Researcher: The target is an HTH gntR-type domain-containing protein from bacteria.

Target sequence: MLAVERAVLRGQDWAAASVPIAEQIAARLAGVITLDLVKSGQRLLEADISEVLHVSRAPVREALRILERDRLVEFQARRGAIVTAPDENELRDIFRVRSVLYITMLEQVARENPSELEALLTEYVPRLAKAADESVDAYAVESFQLNFATISLCNNRLLVDILHSISLRTFRYVRLGLVAAPQSMRASLKVWRALQKAAVKRDSELLLGLAASRLDEARDAAVSAIAARSAGGRSTRASKTPLAKGKAVPAQ

Starting minibinder: MTLKERAQAIGDRVINEDLTFIQFNRLIEQLIANFKEDNPGPSDEQWDELFIKILILLDTFFKKVQ

The predicted pose of the binder on its target:
């Protein structure tokens, strides 16, 4: 079970018969989107998905609405559901909201569930280190799972729901930042080790400061990766935007 | 090899081997890389075909690990 799919299912095993079919479809599609296995602007055609998964169109349509609520897709006239593609400014806005909510969550967790937070970080930091030795993708998935589990420790259910949703939305870009700048992975792991030590010491002020730094670094790497992706597509032809020549993809 | 042939080979490996998700994901990334190399400037229809192959493979993988 992929950490992203588990996040969509709210920790339920997708094999459990109690999970509605629309939520299972949404989890599969969220996995594809957040792991960048489809391009920005990829159209998600209900008929194709219905045929491939051997389900009727109704649960597929509901799954696409679930993804829209999490802003992983948007509906466009004549194109149906497409994979979202925030620009640099929109991405900065998304990260700013997530950072404020994350720090609010973490202050409450550190105050109300400090032993659970320490135990979680003590379990995951060695797993993060192992994943970092394996690949950037392994590290990105493990760090996402750690963040999702940390959020789940919070007693404020509304805050948890909002943070889980926005964290799904940002994961794709956090991953892109790690892929584009391998030194970001090393910096991230170093901060996680310091977070673990701060949690052991019950040093809440240090814990929150380290978390804010980690969130800022992840944002900057993600925004830089998006900016670099746009610049790389705007060769000397500069024609993509001001000229109608050349092939254009909807969101790539 | 064609996109269809490459996707089928991955599907056969999913069925016949106990792939980890990381191993599976690497195969999908290679499939995407090969697609982009073979199809510079792909049409919307070519992107749709790639997406459908990936969705089939993902569905096969998760049904196997049930």
């Amino acid at each position: 079970m992929l950490a992203v799919e588990r996040a969509v299912l709210r920790g339920q095993d997708w094999a459990a018969a109690s999970v509605p079919i629309a939520e299972q479809i949404a989890a599969r599609l969220a996995g594809v989107i957040t792991l960048d296995l489809v391009k920005s602007g990829q159209r998600l055609l209900e008929a194709d998905i219905s045929e491939v998964l051997h389900v009727s169109r109704a649960p597929v349509r509901e799954a696409l609405r679930i993804l829209e609520r999490d802003r992983l897709v948007e509906f466009q006239a004549r194109r149906g559901a497409i994979v979202t593609a925030p620009d640099e400014n929109e991405l900065r806005d998304i990260f700013r909201v997530r950072s404020v909510l994350y720090i609010t969550m973490l202050e409450q967790v550190a105050r109300e569930n400090p032993s659970e937070l320490e135990a979680l970080l003590t379990e995951y930091v060695p797993r993060l280190a192992k994943a970092a030795d394996e690949s950037v993708d392994a590290y990105a998935v493990e760090s996402f799972q750690l963040n999702f589990a940390t959020i789940s420790l919070c007693n404020n259910r509304l805050l948890v729901d909002i943070l889980h949703s926005i964290s799904l939305r940002t994961f794709r870009y956090v991953r892109l930042g790690l892929v584009a700048a391998p030194q970001s992975m090393r910096a991230s792991l170093k901060v996680w080790r310091a977070l673990q030590k701060a949690a052991v010491k019950r040093d809440s002020e240090l814990l929150l400061g380290l978390a804010a730094s980690r969130l800022d670094e992840a944002r900057d790497a993600a925004v830089s990766a998006i900016a670099a992706r746009s610049a790389g597509g705007r060769s000397t032809r500069a024609s993509k935007t001001p000229l109608a020549k050349g092939k254009a993809v909807p969101a790539q | 090899m064609t996109l269809k042939e490459r996707a089928q080979a991955i599907g056969d490996r999913v069925i016949n081997e106990d792939l980890t998700f990381i191993q599976f994901n690497r195969l999908i990334e290679q499939l995407i890389a090969n697609f982009k190399e073979d199809n510079p400037g792909p049409s919307d229809e070519q992107w749709d075909e790639l997406f459908i192959k990936i969705l089939i493979l993902l569905d096969t993988f998760f049904k196997k690990v049930q």

All structures, and all verdicts on whether a substitution strengthens, weakens or preserves binding, are computed rather than measured.

What happens with I52->R/Q66->W in the binder?

Modeller: The modelled interface deteriorates. In helix 3, I52 lies against the target's D48 and V52; arginine forms a salt bridge with that aspartate but leaves the valine. The binder's terminal residue 66 shifts from target W14 to R28, and binder F51 loses target L29. Lost nonpolar packing may outweigh the new charge pair, though neither substitution can be blamed alone.

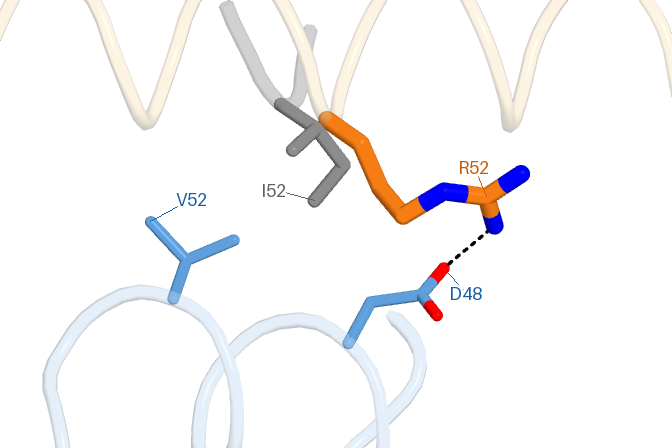
I52->R beside target D48 and V52, with the old side chain gray, the new one orange and target residues blue. Here and below, any dashes link polar atoms that lie close in one sampled model; the discussion ignores those that don't recur across predictions.

Researcher: How does D44->Y/K63->M fare?

Modeller: The modelled interface deteriorates sharply. Both sit in helix 3, where D44 only grazes target R43 and R79, and K63 has no consistent partner. The variant cannot be placed reliably on the target, which those sparse contacts do not explain.

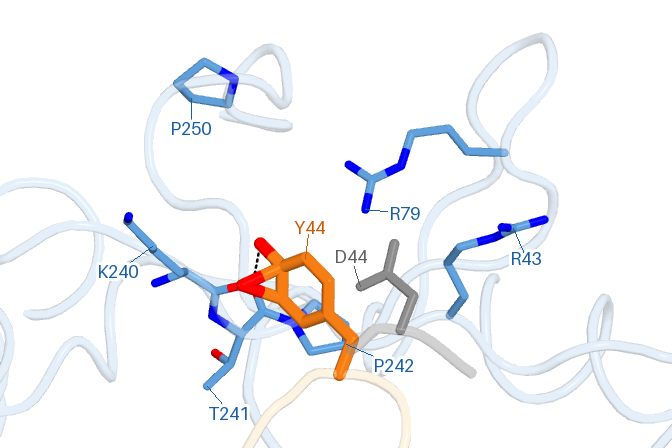
D44->Y, with target residues including R43 and R79.

Researcher: What about R26->H, in helix 2?

Modeller: The modelled interface is essentially unchanged. Arginine just brushes the target's E134 and S135, and histidine makes no lasting contact, so there seems little to lose.

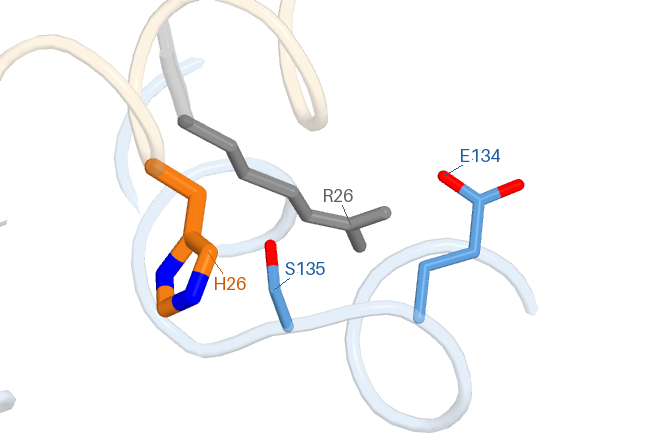
R26->H near target E134 and S135.

Researcher: And F51->Y, in helix 3?

Modeller: There is a large deterioration in the modelled interface. F51 nestles among target L29, V32, V38, Q42, L44 and I49, whereas the tyrosine variant has no dependable binding arrangement. Tyrosine adds only a hydroxyl, but this mostly nonpolar pocket probably lacks the room or the hydrogen-bond partner that a buried hydroxyl needs.

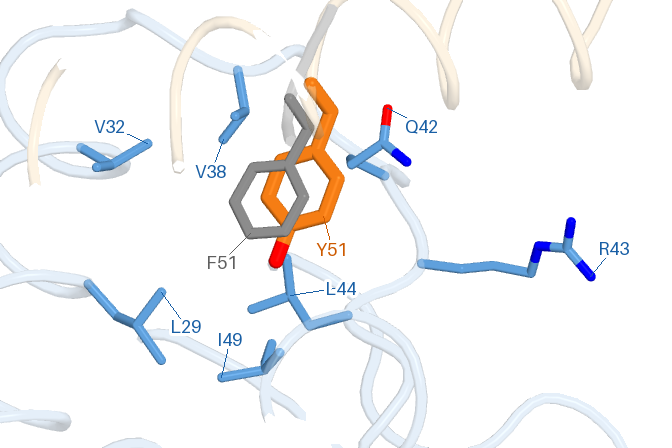
F51->Y among target L29, V32, V38, L44 and I49.

Researcher: What does I56->K do?

Modeller: The modelled interface improves greatly, and this variant becomes the parent sequence, the one that further substitutions build on. At this helix 3 position, both isoleucine and lysine rest against target V52, so the contacts do not explain the gain. Lysine may keep the packing through its hydrocarbon stem while offering a charged tip to water.

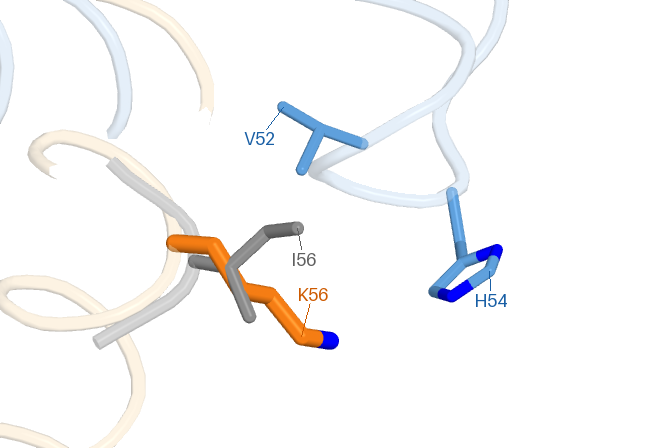
I56->K near target V52 and H54.

Researcher: The next round is N25->L. What follows?

Modeller: The modelled interface improves, and L25 joins K56 in the parent sequence. From helix 2, asparagine hardly reaches target L37, D137 and R175, while leucine settles against L37 and D137. A nonpolar side chain plausibly covers the target's leucine better than a polar amide does.

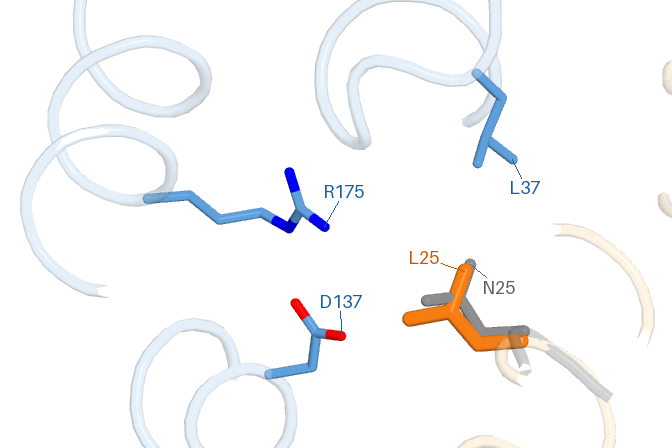
N25->L with target L37, D137 and R175.

Researcher: How about F51->R/F62->D?

Modeller: The modelled interface deteriorates severely. In the parent sequence, F51 fills its pocket and F62, further along helix 3, meets target L2, E5 and R28. With both rings replaced by charges, no trustworthy placement emerges. Burying arginine should be costly, in keeping with the tyrosine result at 51, but this round cannot separate the two substitutions.

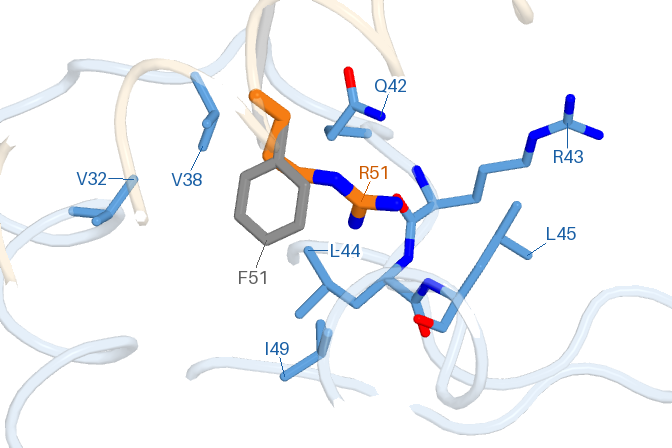
F51->R, laid onto the earlier design's pose, among target V32, V38, L44 and I49.

Researcher: What comes of F21->V?

Modeller: It makes the modelled interface deteriorate, so F21 stays. The ring reaches from helix 2 to both L2 and L35 of the target, while valine retains only L2. Being hydrophobic is apparently not enough here: the side chain also needs reach.

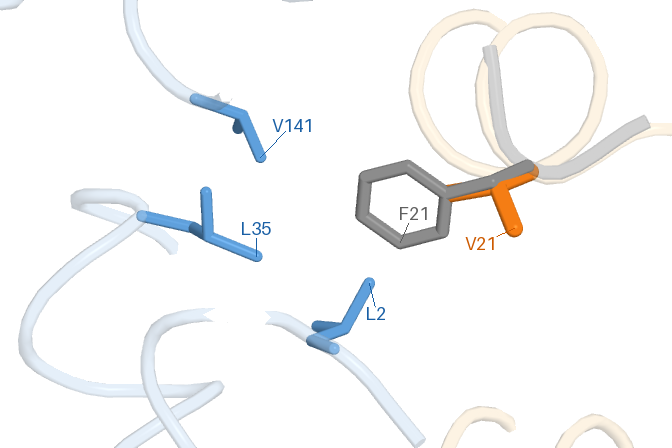
F21->V with target L2, L35 and V141.

Researcher: And W47->E, in helix 3?

Modeller: The modelled interface holds steady. Tryptophan leans on target K39; glutamate does too, and adds a salt bridge to it. Elsewhere, binder R26 gains a hydrogen bond to the backbone of target E134, and binder I54 reaches target V32. These additions bring no net benefit, perhaps because the charge pair only compensates for the broad ring. W47 remains.

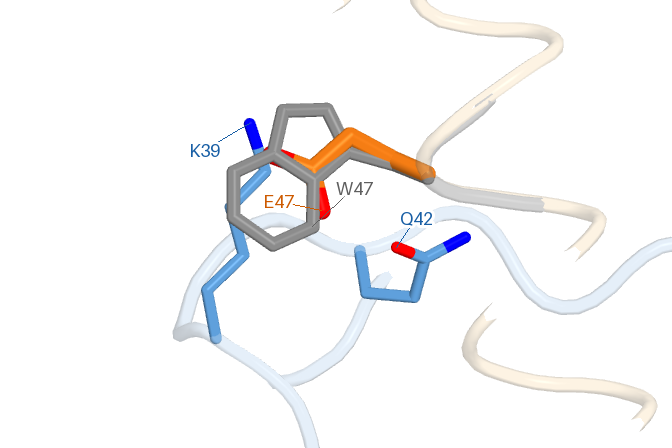
W47->E beside target K39 and Q42.

Researcher: What is the effect of Q66->M?

Modeller: The modelled interface stays about the same, and Q66 is kept. Either side chain lies against target W14 from the binder's terminal loop, so the more hydrophobic one finds no new partner.

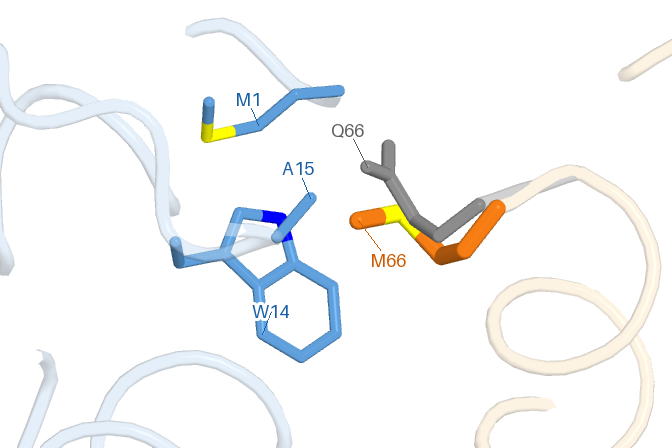
Q66->M near target M1, W14 and A15.

Researcher: How does I52->L/F62->I turn out?

Modeller: The modelled interface improves, and both enter the parent sequence. Leucine at 52 keeps isoleucine's contacts with target D48, I49 and V52. Isoleucine at 62 keeps target L2 and R28 but gives up E5, and binder I54 gains target V32. Helix 3 may sit more comfortably with these shapes, although neither substitution can take the credit alone.

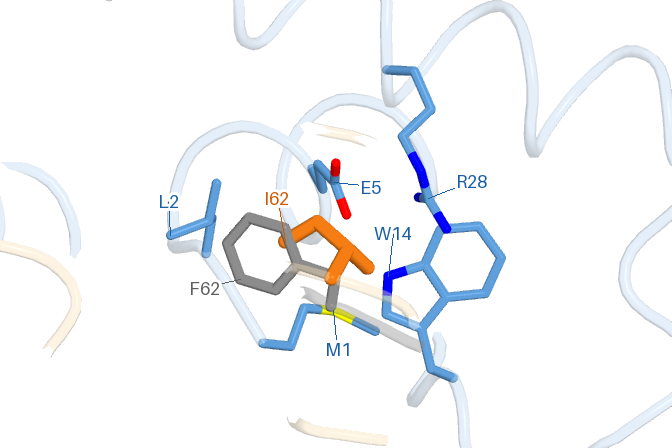
F62->I with target residues including L2, E5 and R28.

Researcher: What about reversing a charge in helix 2, E29->R?

Modeller: This improves the modelled interface, and R29 is carried forward. Glutamate forms a salt bridge with target R175 but sits near the negative D137. Arginine reverses that arrangement, lying against D137 in a salt bridge while approaching the positive R175. It also hydrogen-bonds to the backbone of target L35, which may tip the balance. Meanwhile, binder I22 gains target E134 and binder L58 loses target G31.

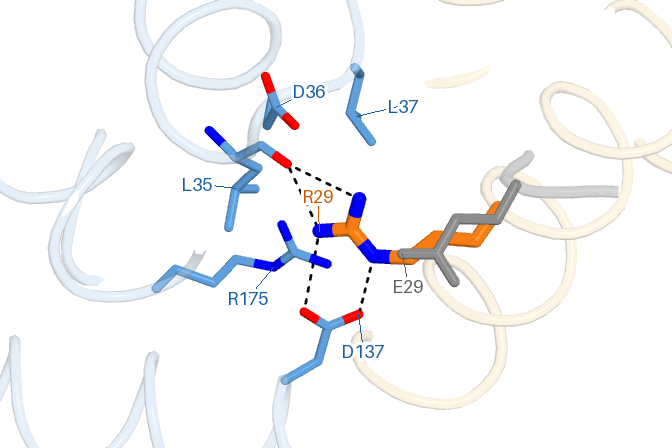
E29->R among target L35, L37, D137 and R175.

Researcher: What happens with W47->Y?

Modeller: There is no appreciable change in the modelled interface, so the parent sequence stands. Tyrosine rests on target K39 as tryptophan does, suggesting that either ring can cover the lysine's stem.

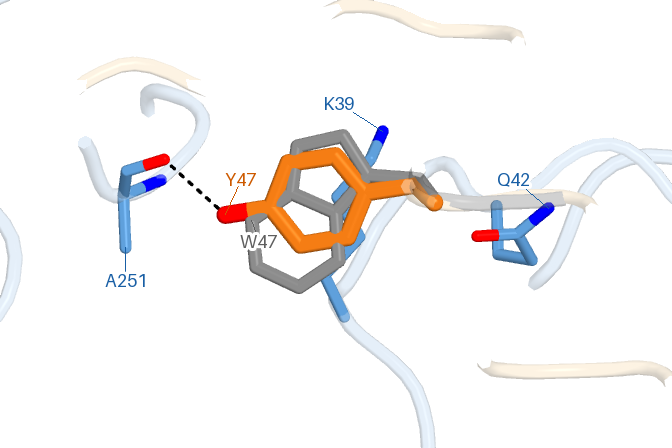
W47->Y beside target K39 and Q42.

Researcher: And D48->H, in the binder's helix 3?

Modeller: The modelled interface comes out level. The binder's aspartate hydrogen-bonds to target Q42 and lies against R43 in a salt bridge, but is close to the target's own D48. Histidine instead touches target L45 and hydrogen-bonds to target D48. The salt bridge from binder E45 to target R43 disappears, as do contacts from binder L52 to target I49 and binder Q66 to target W14. Gains and losses seem to cancel, and the aspartate stays.

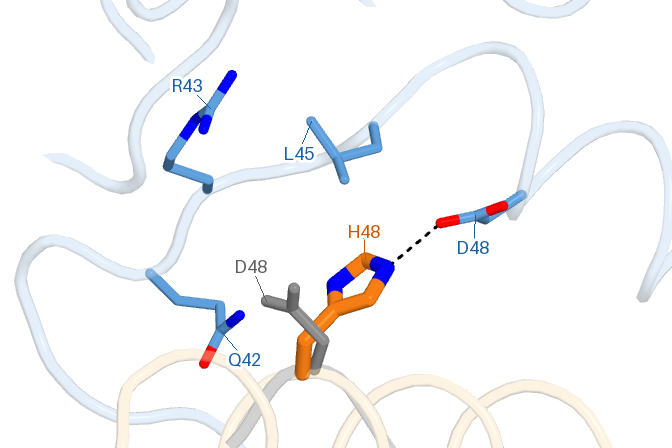
Binder D48->H with target Q42, R43, L45 and D48.

Researcher: What does I32->L give?

Modeller: Much the same modelled interface, so I32 is retained. Isoleucine, in helix 2, sits against target L37, while leucine only skims D36 and L37. The looser fit may be tolerated because other binder residues also cover L37.

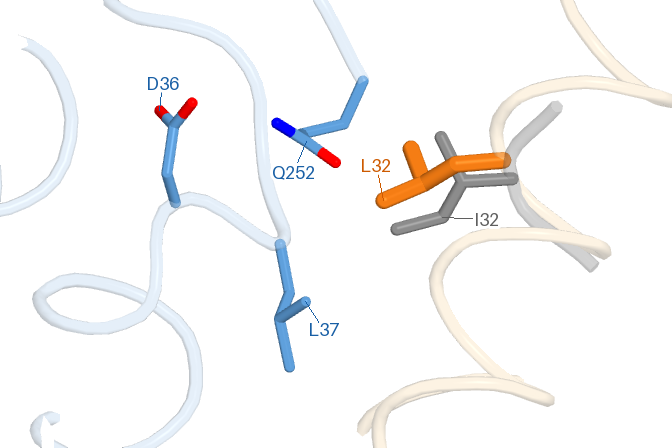
I32->L near target D36 and L37.

Researcher: How does I22->T fare?

Modeller: The modelled interface neither improves nor deteriorates noticeably. I22, in helix 2, contacts target E134, D137 and A138; the smaller, more polar threonine keeps only A138. The other contacts appear dispensable, but the parent sequence keeps isoleucine.

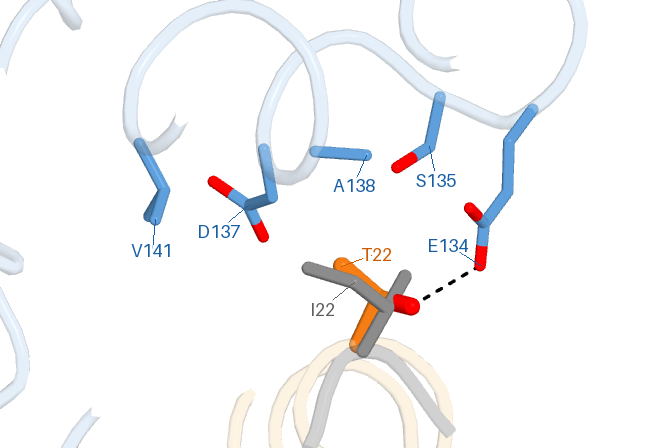
I22->T with target E134, D137 and A138.

Researcher: And I22->M at the same position?

Modeller: Again the modelled interface holds level, and I22 stays. Methionine keeps isoleucine's partners and extends to target V141. Together with threonine, this suggests that the extent of packing here matters little.

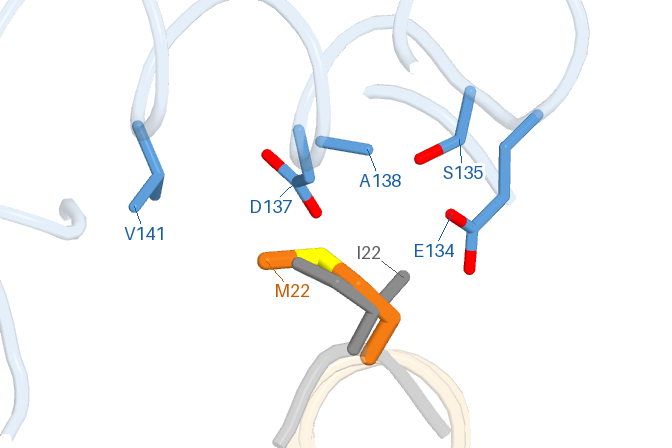
I22->M with target E134, D137, A138 and V141.

Researcher: What does W47->E do in the present parent sequence?

Modeller: It leaves the modelled interface about where it is, and is not adopted. Glutamate again preserves tryptophan's contact with target K39 and adds a salt bridge, without any advantage in this background either.

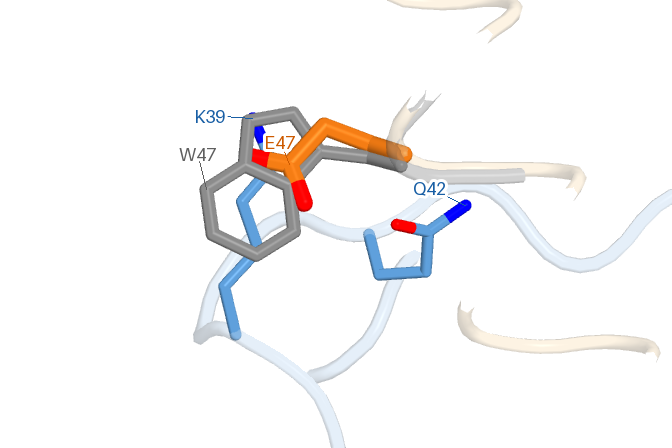
W47->E next to target K39 and Q42.

Researcher: Which design is best overall?

Modeller: The one carrying N25->L/E29->R/I52->L/I56->K/F62->I. Its modelled interface improves greatly on the starting one and is predicted with confidence.

Its sequence: MTLKERAQAIGDRVINEDLTFIQFLRLIRQLIANFKEDNPGPSDEQWDELFLKILKLLDTFIKKVQ

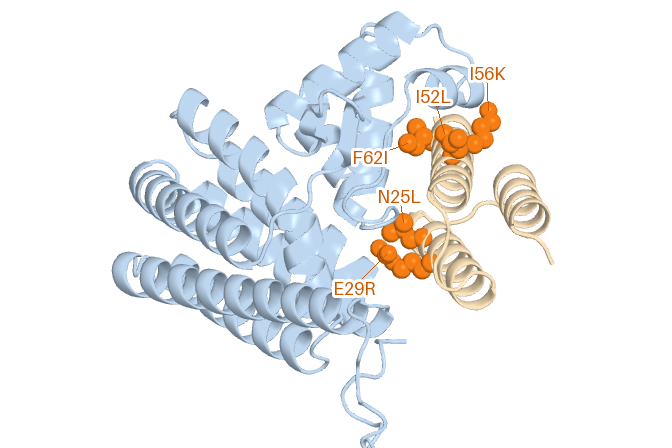
The whole final complex, with the target pale blue, the binder pale orange and side chains that differ from the start as orange spheres.

Researcher: So what does this target want from a binder?

Modeller: The predictions favor a nonpolar face spread over two helices, with charged residues around it. On binder helix 3, they favor phenylalanine at 51 in the pocket lined by target L29, V32, V38, L44 and I49. Aliphatic side chains at 52, 54, 55, 58 and 62 extend that face, with L52 and I62 supported only as a pair. Lysine is strongly preferred to isoleucine at 56, for reasons the contacts leave open.

On helix 2, they favor a large hydrophobic residue at 21 to span target L2 and L35, leucine at 25 against target L37, and arginine at 29 to reach target D137 and the L35 backbone. Binder positions 22, 26, 32, 47 and 48 tolerate the alternatives tried, and 66 accepts methionine.

For predicted binding, avoid adding polarity at 51 or shortening 21, and avoid the pairs I52->R/Q66->W, D44->Y/K63->M and F51->R/F62->D. An extra salt bridge or a wider set of contacts does not by itself mean that the modelled interface improves.